Interviewer: The target is a bacterial DUF503 domain-containing protein.

Target sequence: MHAAALRVELRIPEARSLKAKRRVLQSVVSELRNRMSLSVAEIDHHDEWQRSTVGVAIVAGGNADLEKRIAAVRRMLSERVDLELLEIVLSHLEDPE

Starting binder: PSRRERTRAEMRVALEAARGIVEVIEARLAKAPDHPKLEKMKRQMARLKGEIGKIRDEPEKHSLSEARILLLEAQSAKRHFVKTLAAVRAELAQ

Computed backbone of the complex, before any changes:
């Protein structure tokens, strides 16, 4: 089984309220869940307007596909104009290689 | 060579390729017009360069997969940079 967890640290620089932050996060979470078929949860900074920590879990049938999916998440987050990607911490659950 | 040595060699190749792409983008960004989208790309390149450096400096704490993921991201960033720069130049020409 090829699986990984990502701890994603984000800034939402234009959020001026928790409501504004929630709109950006819901868009990010929807893209990860619905378009990329990933498991996603907000895990920290719930009461901060401009910070969020998001957890992502990825399962793939092969190591190369897992790598492509992780890179796609990094790319999507890096390219969004409404947030700033600060850091991604990767943890593999199992690495048969 | 041992499997450990081959893995380290493959990591070095991937990281060097990734770093090369990032440095080309950084050099071009330094000559590009001032624009918020390009300033964001400078920060993205700095973050990616830092991540590449962390793996290079402590390869025993990282995997070949991690190095390959950074190379994939650098390759994607090159395409994104070309598109972003073209869009910025078109906007500024109006």
């Amino acid at each position: 089984m090829h699986a990984a967890a990502l701890r994603v640290e984000l800034r939402i620089p234009e959020a001026r309220s928790l409501k504004a932050k929630r709109r950006v996060l819901q868009s990010v979470v929807s893209e990860l869940r619905n378009r990329m078929s990933l498991s996603v949860a907000e895990i920290d900074h719930h009461d901060e307007w401009q910070r969020s920590t998001v957890g992502v879990a990825i399962v793939a049938g092969g190591n190369a596909d897992l790598e492509k999916r992780i890179a796609a998440v990094r790319r999507m987050l890096s390219e969004r104009v409404d947030l700033e990607l600060l850091e991604i911490v990767l943890s593999h659950l199992e690495d048969p290689e | 060579p041992s499997r450990r040595e081959r893995t380290r060699a493959e990591m070095r190749v991937a990281l060097e390729a990734a770093r090369g792409i990032v440095e080309v983008i950084e050099a071009r960004l330094a000559k590009a017009p001032d624009h918020p989208k390009l300033e964001k790309m400078k920060r993205q390149m700095a973050r990616l360069k830092g991540e590449i450096g962390k793996i290079r400096d402590e390869p025993e704490k990282h995997s070949l997969s991690e190095a390959r993921i950074l190379l994939l991201e650098a390759q994607s960033a090159k395409r994104h940079f070309v598109k972003t720069l073209a869009a910025v130049r078109a906007e500024l020409a109006q």

Designer: All structures and binding outcomes here are computed predictions, not measurements.

Interviewer: The first trial makes Q44Y and S76Y in the binder. Q44, on helix 2, lies against target S78 and hydrogen-bonds to its backbone, while S76, on helix 3, only grazes target R75. What happens?

Designer: The pair ranks better and becomes the reference, the design that further mutations build on. Y44 rests against target R75, S78 and E79, and Y76 covers target A71, A72 and R75. The rings probably bury more of this target helix, though neither can be credited alone.

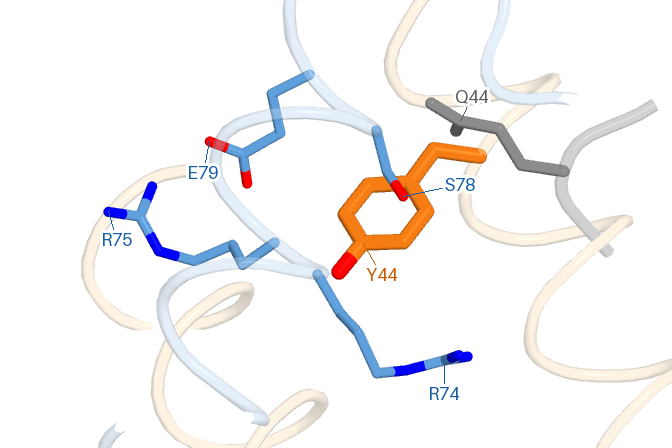
Q44Y is shown with the old side chain in gray, the new in orange, and target R74, R75, S78 and E79 in blue. These views use one predicted model apiece and draw its polar contacts as dashes; the text goes by what most predictions agree on, which may be fewer bonds.

Interviewer: What about R68D and E73K on helix 3? R68 touches target E67, while E73 meets target A71 and R75 and forms a salt bridge with R74.

Designer: They are predicted to be severely damaging, and no reliable bound arrangement emerges. Both reversals would place like charges together, so repulsion is a plausible cause.

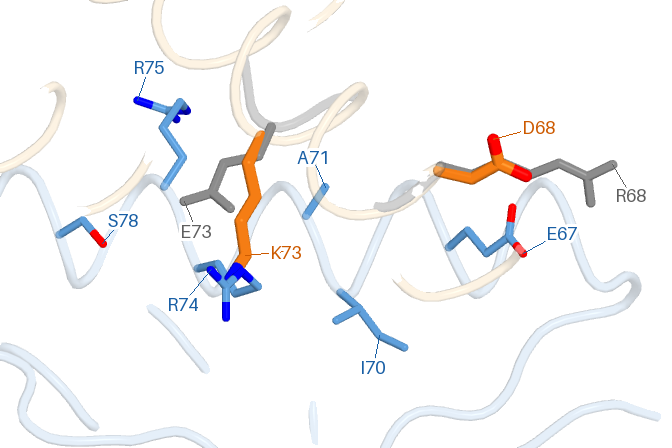
R68D and E73K are overlaid on the reference pose near target E67, R74 and R75.

Interviewer: And K40E with S65K? K40, on helix 2, touches target E79 and V81, hydrogen-bonds to the R80 and L83 backbone, and pairs with E84. S65, on helix 3, hydrogen-bonds to target E67.

Designer: This ranks far worse, leaving the binder's placement uncertain. Glutamate cannot donate lysine's hydrogen bonds and would likely repel target E84, although the longer residue at 65 may also matter.

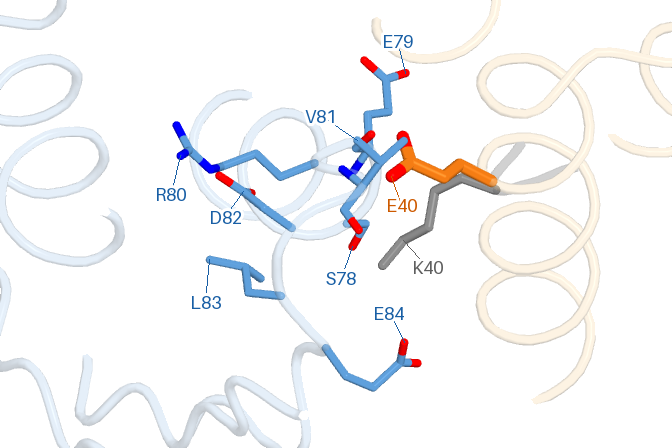
K40E is laid onto the reference pose beside target R80, L83 and E84.

Interviewer: Next come S2T and A77G. S2 sits in a loop without a persistent target contact, and A77, on helix 3, just brushes target R75 and E79.

Designer: The combination is computed to be strongly unfavorable. Neither new residue holds a target contact, and binder K40 loses its bonds to target L83 and E84. Glycine may loosen helix 3, but the local contacts do not explain so large a drop.

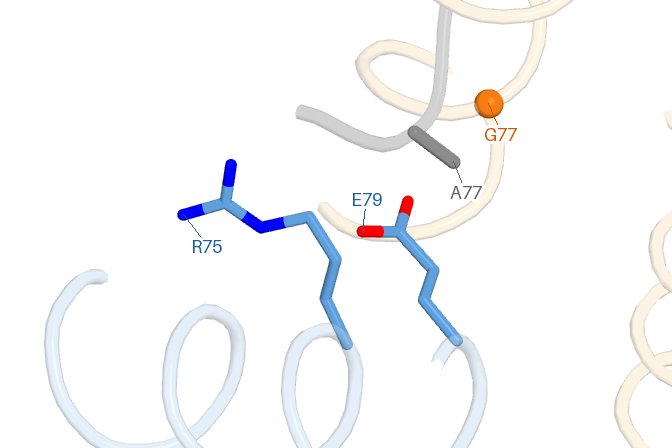
A77G appears with target R75 and E79.

Interviewer: How do R47L and S65R fare? R47, on helix 2, hydrogen-bonds to target S78 and leans on L85, while S65 bonds to target E67.

Designer: They rank far worse, with no dependable model of the complex. Leucine gives up the side-chain hydrogen bond, and arginine may be too large for position 65 despite the acid nearby.

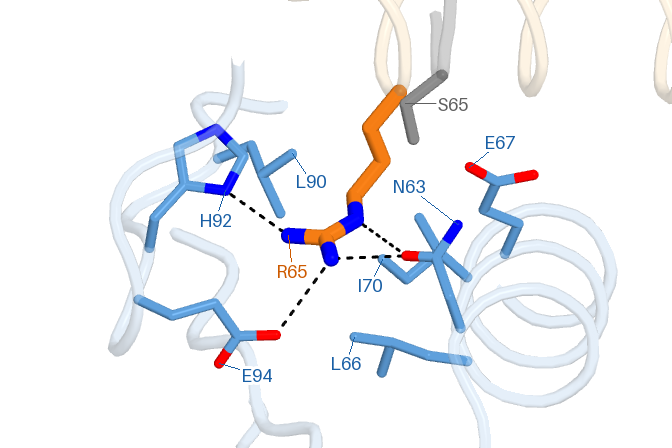
S65R is shown among target N63, E67 and H92.

Interviewer: Take Y44R with R79D. Y44 lies across target R75, S78 and E79, whereas binder R79, on helix 3, has no regular partner on the target.

Designer: This is predicted to be advantageous, and both mutations enter the reference. R44 keeps the contact with target S78, so the ring seems dispensable. Binder R47 gains a hydrogen bond to the backbone of target L85, and binder S65 gains one to target N63, though binder H80 loses its bond to target E79. D79 makes no lasting contact, but removing a positive charge near target R75 may help.

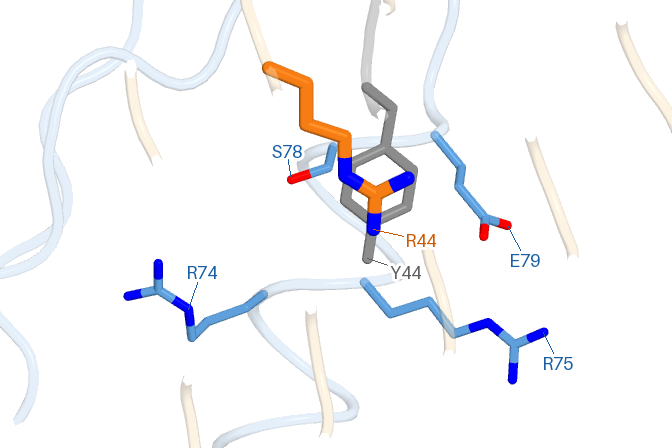
Y44R is drawn with target R74, R75, S78 and E79.

Interviewer: What follows from R3Y and E51F? R3, on helix 1, does not engage the target, while E51, on helix 2, forms a salt bridge with target R74.

Designer: The result is computed to be highly unfavorable. Y3 stays uninvolved, and F51 lies against target R74 and L86 without the charge pairing. Binder K40 also loses its bridge to target E84, and binder R47 its bond to target S78. Added nonpolar contact apparently cannot replace these polar links.

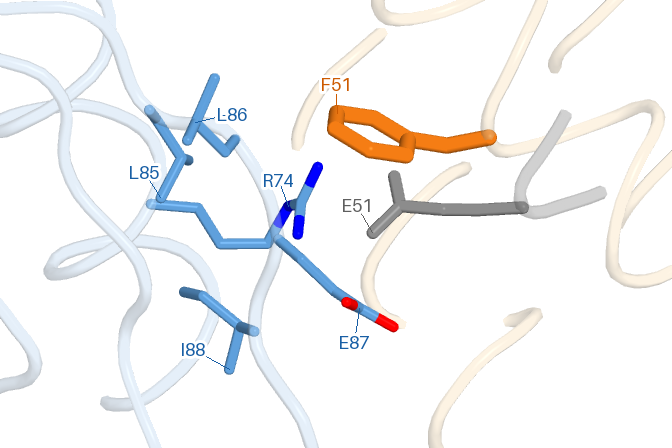
E51F is shown beside target R74, L85 and L86.

Interviewer: Consider S65L and E73R. S65 now hydrogen-bonds to target N63 and E67, and E73 pairs with target R74.

Designer: Together they rank far worse, and the binder cannot be placed with confidence. Leucine lacks serine's hydroxyl, and arginine at 73 would face another arginine. Either could be responsible.

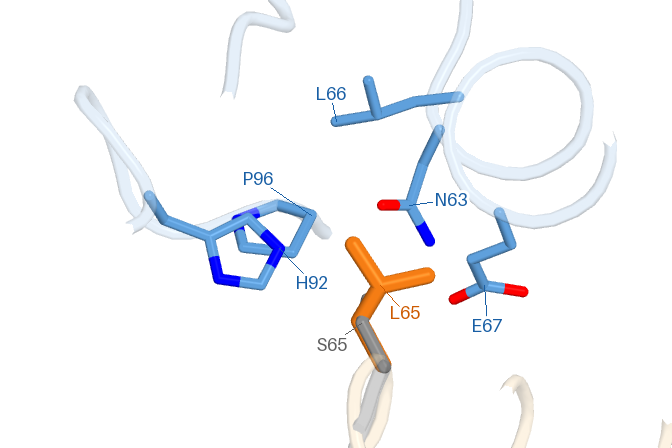
S65L is superimposed on the reference pose near target N63, E67 and H92.

Interviewer: What if two acids are shortened, with E51D and E66D? E51 pairs with target R74, and E66, on helix 3, rests on target L90.

Designer: That is predicted to be very damaging. Yet D51 keeps the salt bridge, D66 hydrogen-bonds to target H92, and binder R44 gains a bridge to target E79. Lost packing against target L90 may contribute, but the contacts explain this poorly.

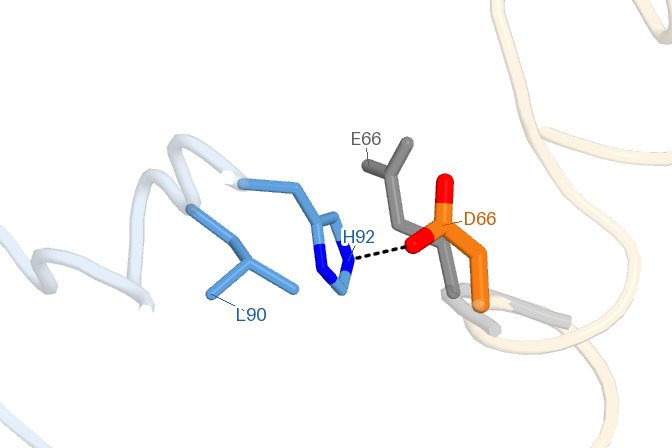
E66D appears next to target L90 and H92.

Interviewer: On helix 2, R43M and R44K replace a salt bridge partner of target E84 and a residue touching target S78. How does that compare?

Designer: It ranks far worse than the reference. M43 finds no stable partner, and K44 touches target E79 instead. Binder K40 also trades its links to target R80, L83 and E84 for a backbone bond to E79. Target E84 is thus left without its positive partners, a likely source of the penalty.

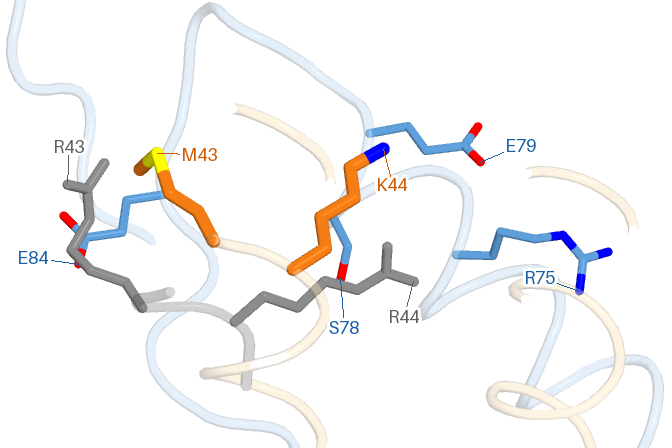
R43M and R44K are shown with target S78, E79 and E84.

Interviewer: And S65P with Y76A? S65 bonds to target N63 and E67, and Y76 covers target A71 and R75.

Designer: This trial is computed to be unfavorable. P65 touches target E67 and H92 without serine's hydrogen bonds, while A76 reaches only target R75. The missing hydroxyl and the smaller covered surface could each carry a cost.

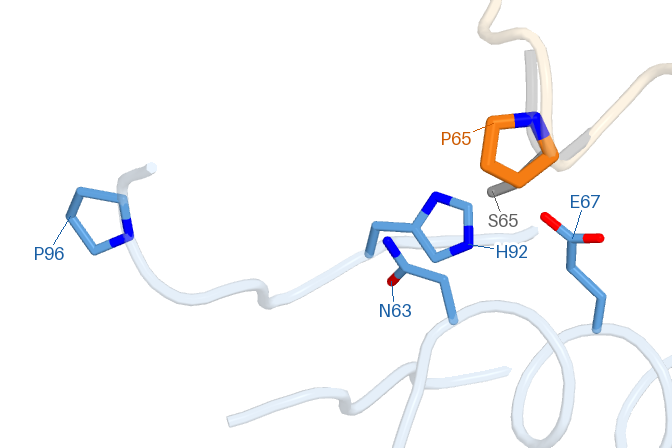
S65P is drawn near target N63, E67 and H92.

Interviewer: What do R44S and R47I do? R44 rests against target S78. R47 hydrogen-bonds to target S78 and the L85 backbone and lies against L85, close to the like charge of target R74.

Designer: They rank far worse, and the predicted complex is too uncertain to show new contacts. Both side chains are shorter and uncharged, and isoleucine cannot supply arginine's hydrogen bonds. Those losses probably outweigh any relief from repulsion by target R74.

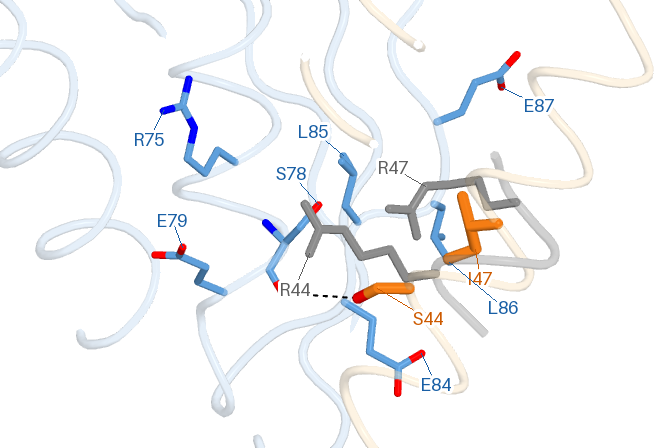
R44S and R47I are shown with target S78, E79 and L85.

Interviewer: R19V and V24Q both lie on helix 1, where neither original residue has a consistent target contact. What is the prediction?

Designer: The variant ranks better and takes over as the reference. Neither V19 nor Q24 engages the target, so the contacts offer no explanation. An effect on the binder's own fold is possible.

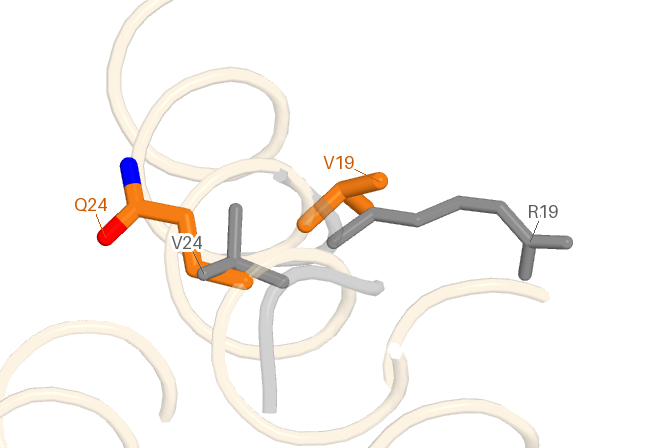
R19V and V24Q are shown with no target residue close enough to draw.

Interviewer: What about R68G and E73D? In this reference, R68 forms a salt bridge with target E67, and E73 forms one with target R74.

Designer: They are predicted to be heavily damaging. The binder shifts position, neither new residue keeps hold of the target, and binder K40 and R47 lose bonds to target E84 and S78, respectively. Aspartate may be too short here, while glycine removes a charge and may weaken the helix.

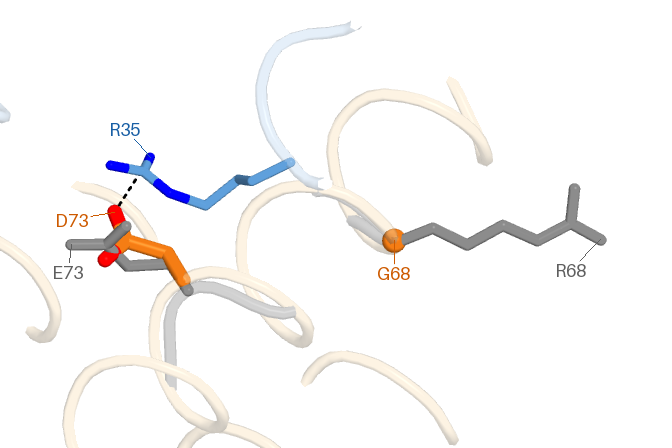
R68G and E73D appear near target R35, with the old binder laid onto the new pose.

Interviewer: Then there are K78R and D79E on helix 3. K78 has no settled target contact, and D79 only skims target R75.

Designer: These are predicted to be tolerated, ranking about the same, so the reference stays. R78 remains unengaged, while the longer binder E79 forms a salt bridge with target R75. That pairing may be too exposed to water to add much.

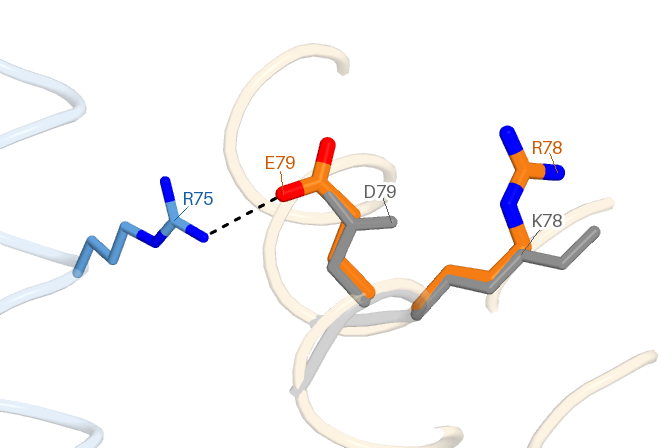
K78R and D79E are drawn with target R75.

Interviewer: How about K40V and S65N? K40 hydrogen-bonds to the backbone of target L83 and pairs with E84, while S65 bonds to target N63 and E67.

Designer: The pair is computed to be strongly unfavorable. V40 touches target V81 but has none of lysine's polar links. N65 keeps a hydrogen bond to target N63 and turns from E67 to H92. Losing the charge and reach at 40 is a plausible cause, though the altered bonding at 65 may share the cost.

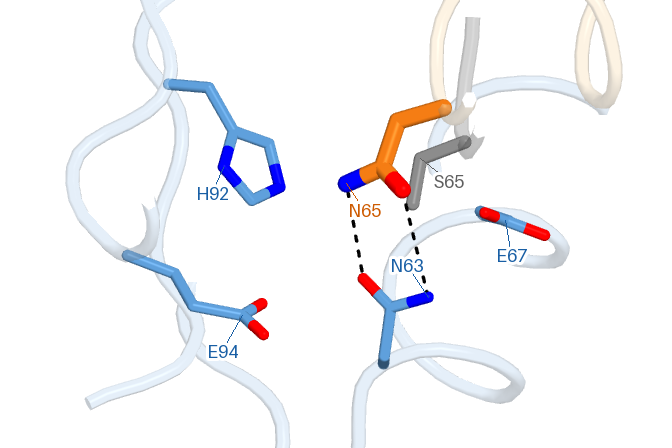
S65N is shown beside target N63, E67 and H92.

Interviewer: And E51D with Y76F? E51 forms a salt bridge with target R74, and Y76 lies over target A71 and R75.

Designer: This ranks worse, so the reference is unchanged. D51 still pairs with target R74, and F76 covers the same target residues as tyrosine, so the contacts do not account for the drop. A shorter acid might pair less comfortably, or the tyrosine hydroxyl might matter.

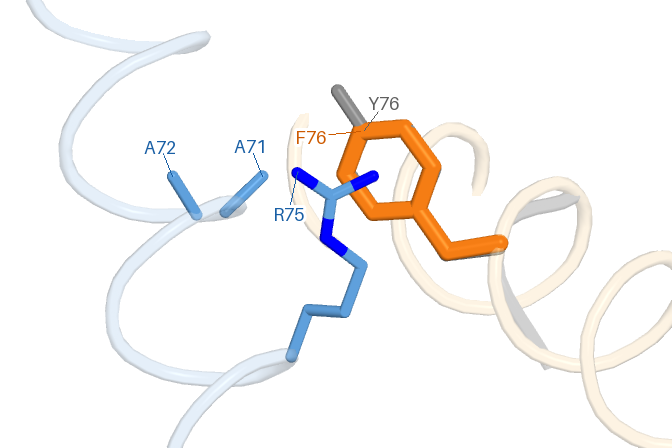
Y76F appears with target A71, A72 and R75.

Interviewer: Which design ranks best overall?

Designer: It is the reference carrying R19V, V24Q, Q44R, S76Y and R79D relative to the starting binder. It ranks far better than the start, and its interface is predicted with confidence.

Final binder: PSRRERTRAEMRVALEAAVGIVEQIEARLAKAPDHPKLEKMKRRMARLKGEIGKIRDEPEKHSLSEARILLLEAQYAKDHFVKTLAAVRAELAQ

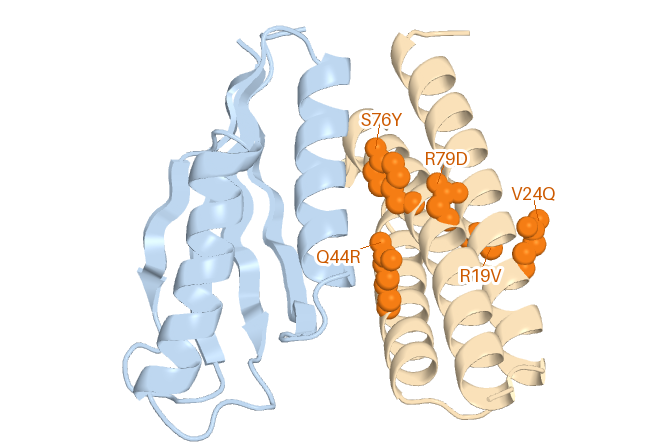
The final complex is shown with the target in pale blue, the binder in pale orange, and the side chains that differ from the start as orange spheres.

Interviewer: What does this target want from a binder?

Designer: The predictions favor matched charges along binder helices 2 and 3. On helix 2, that means long, positive K40 and R43 facing target E84, R44 resting on target S78, and R47 hydrogen-bonding to target S78 and the L85 backbone. Target R74 is best served by glutamates at binder positions 51 and 73.

On helix 3, they favor a small hydrogen-bonding serine at 65 beside target N63 and E67, E66 against target L90, and R68 paired with target E67. Nonpolar binder I69 and L72 and aromatic Y76 cover the target helix around A71, although 69 and 72 are never varied.

The predictions argue against reversing or removing the paired charges, shortening the interface glutamates, replacing S65, or putting glycine in helix 3. Because the mutations come in pairs, each preference at a single position remains an inference.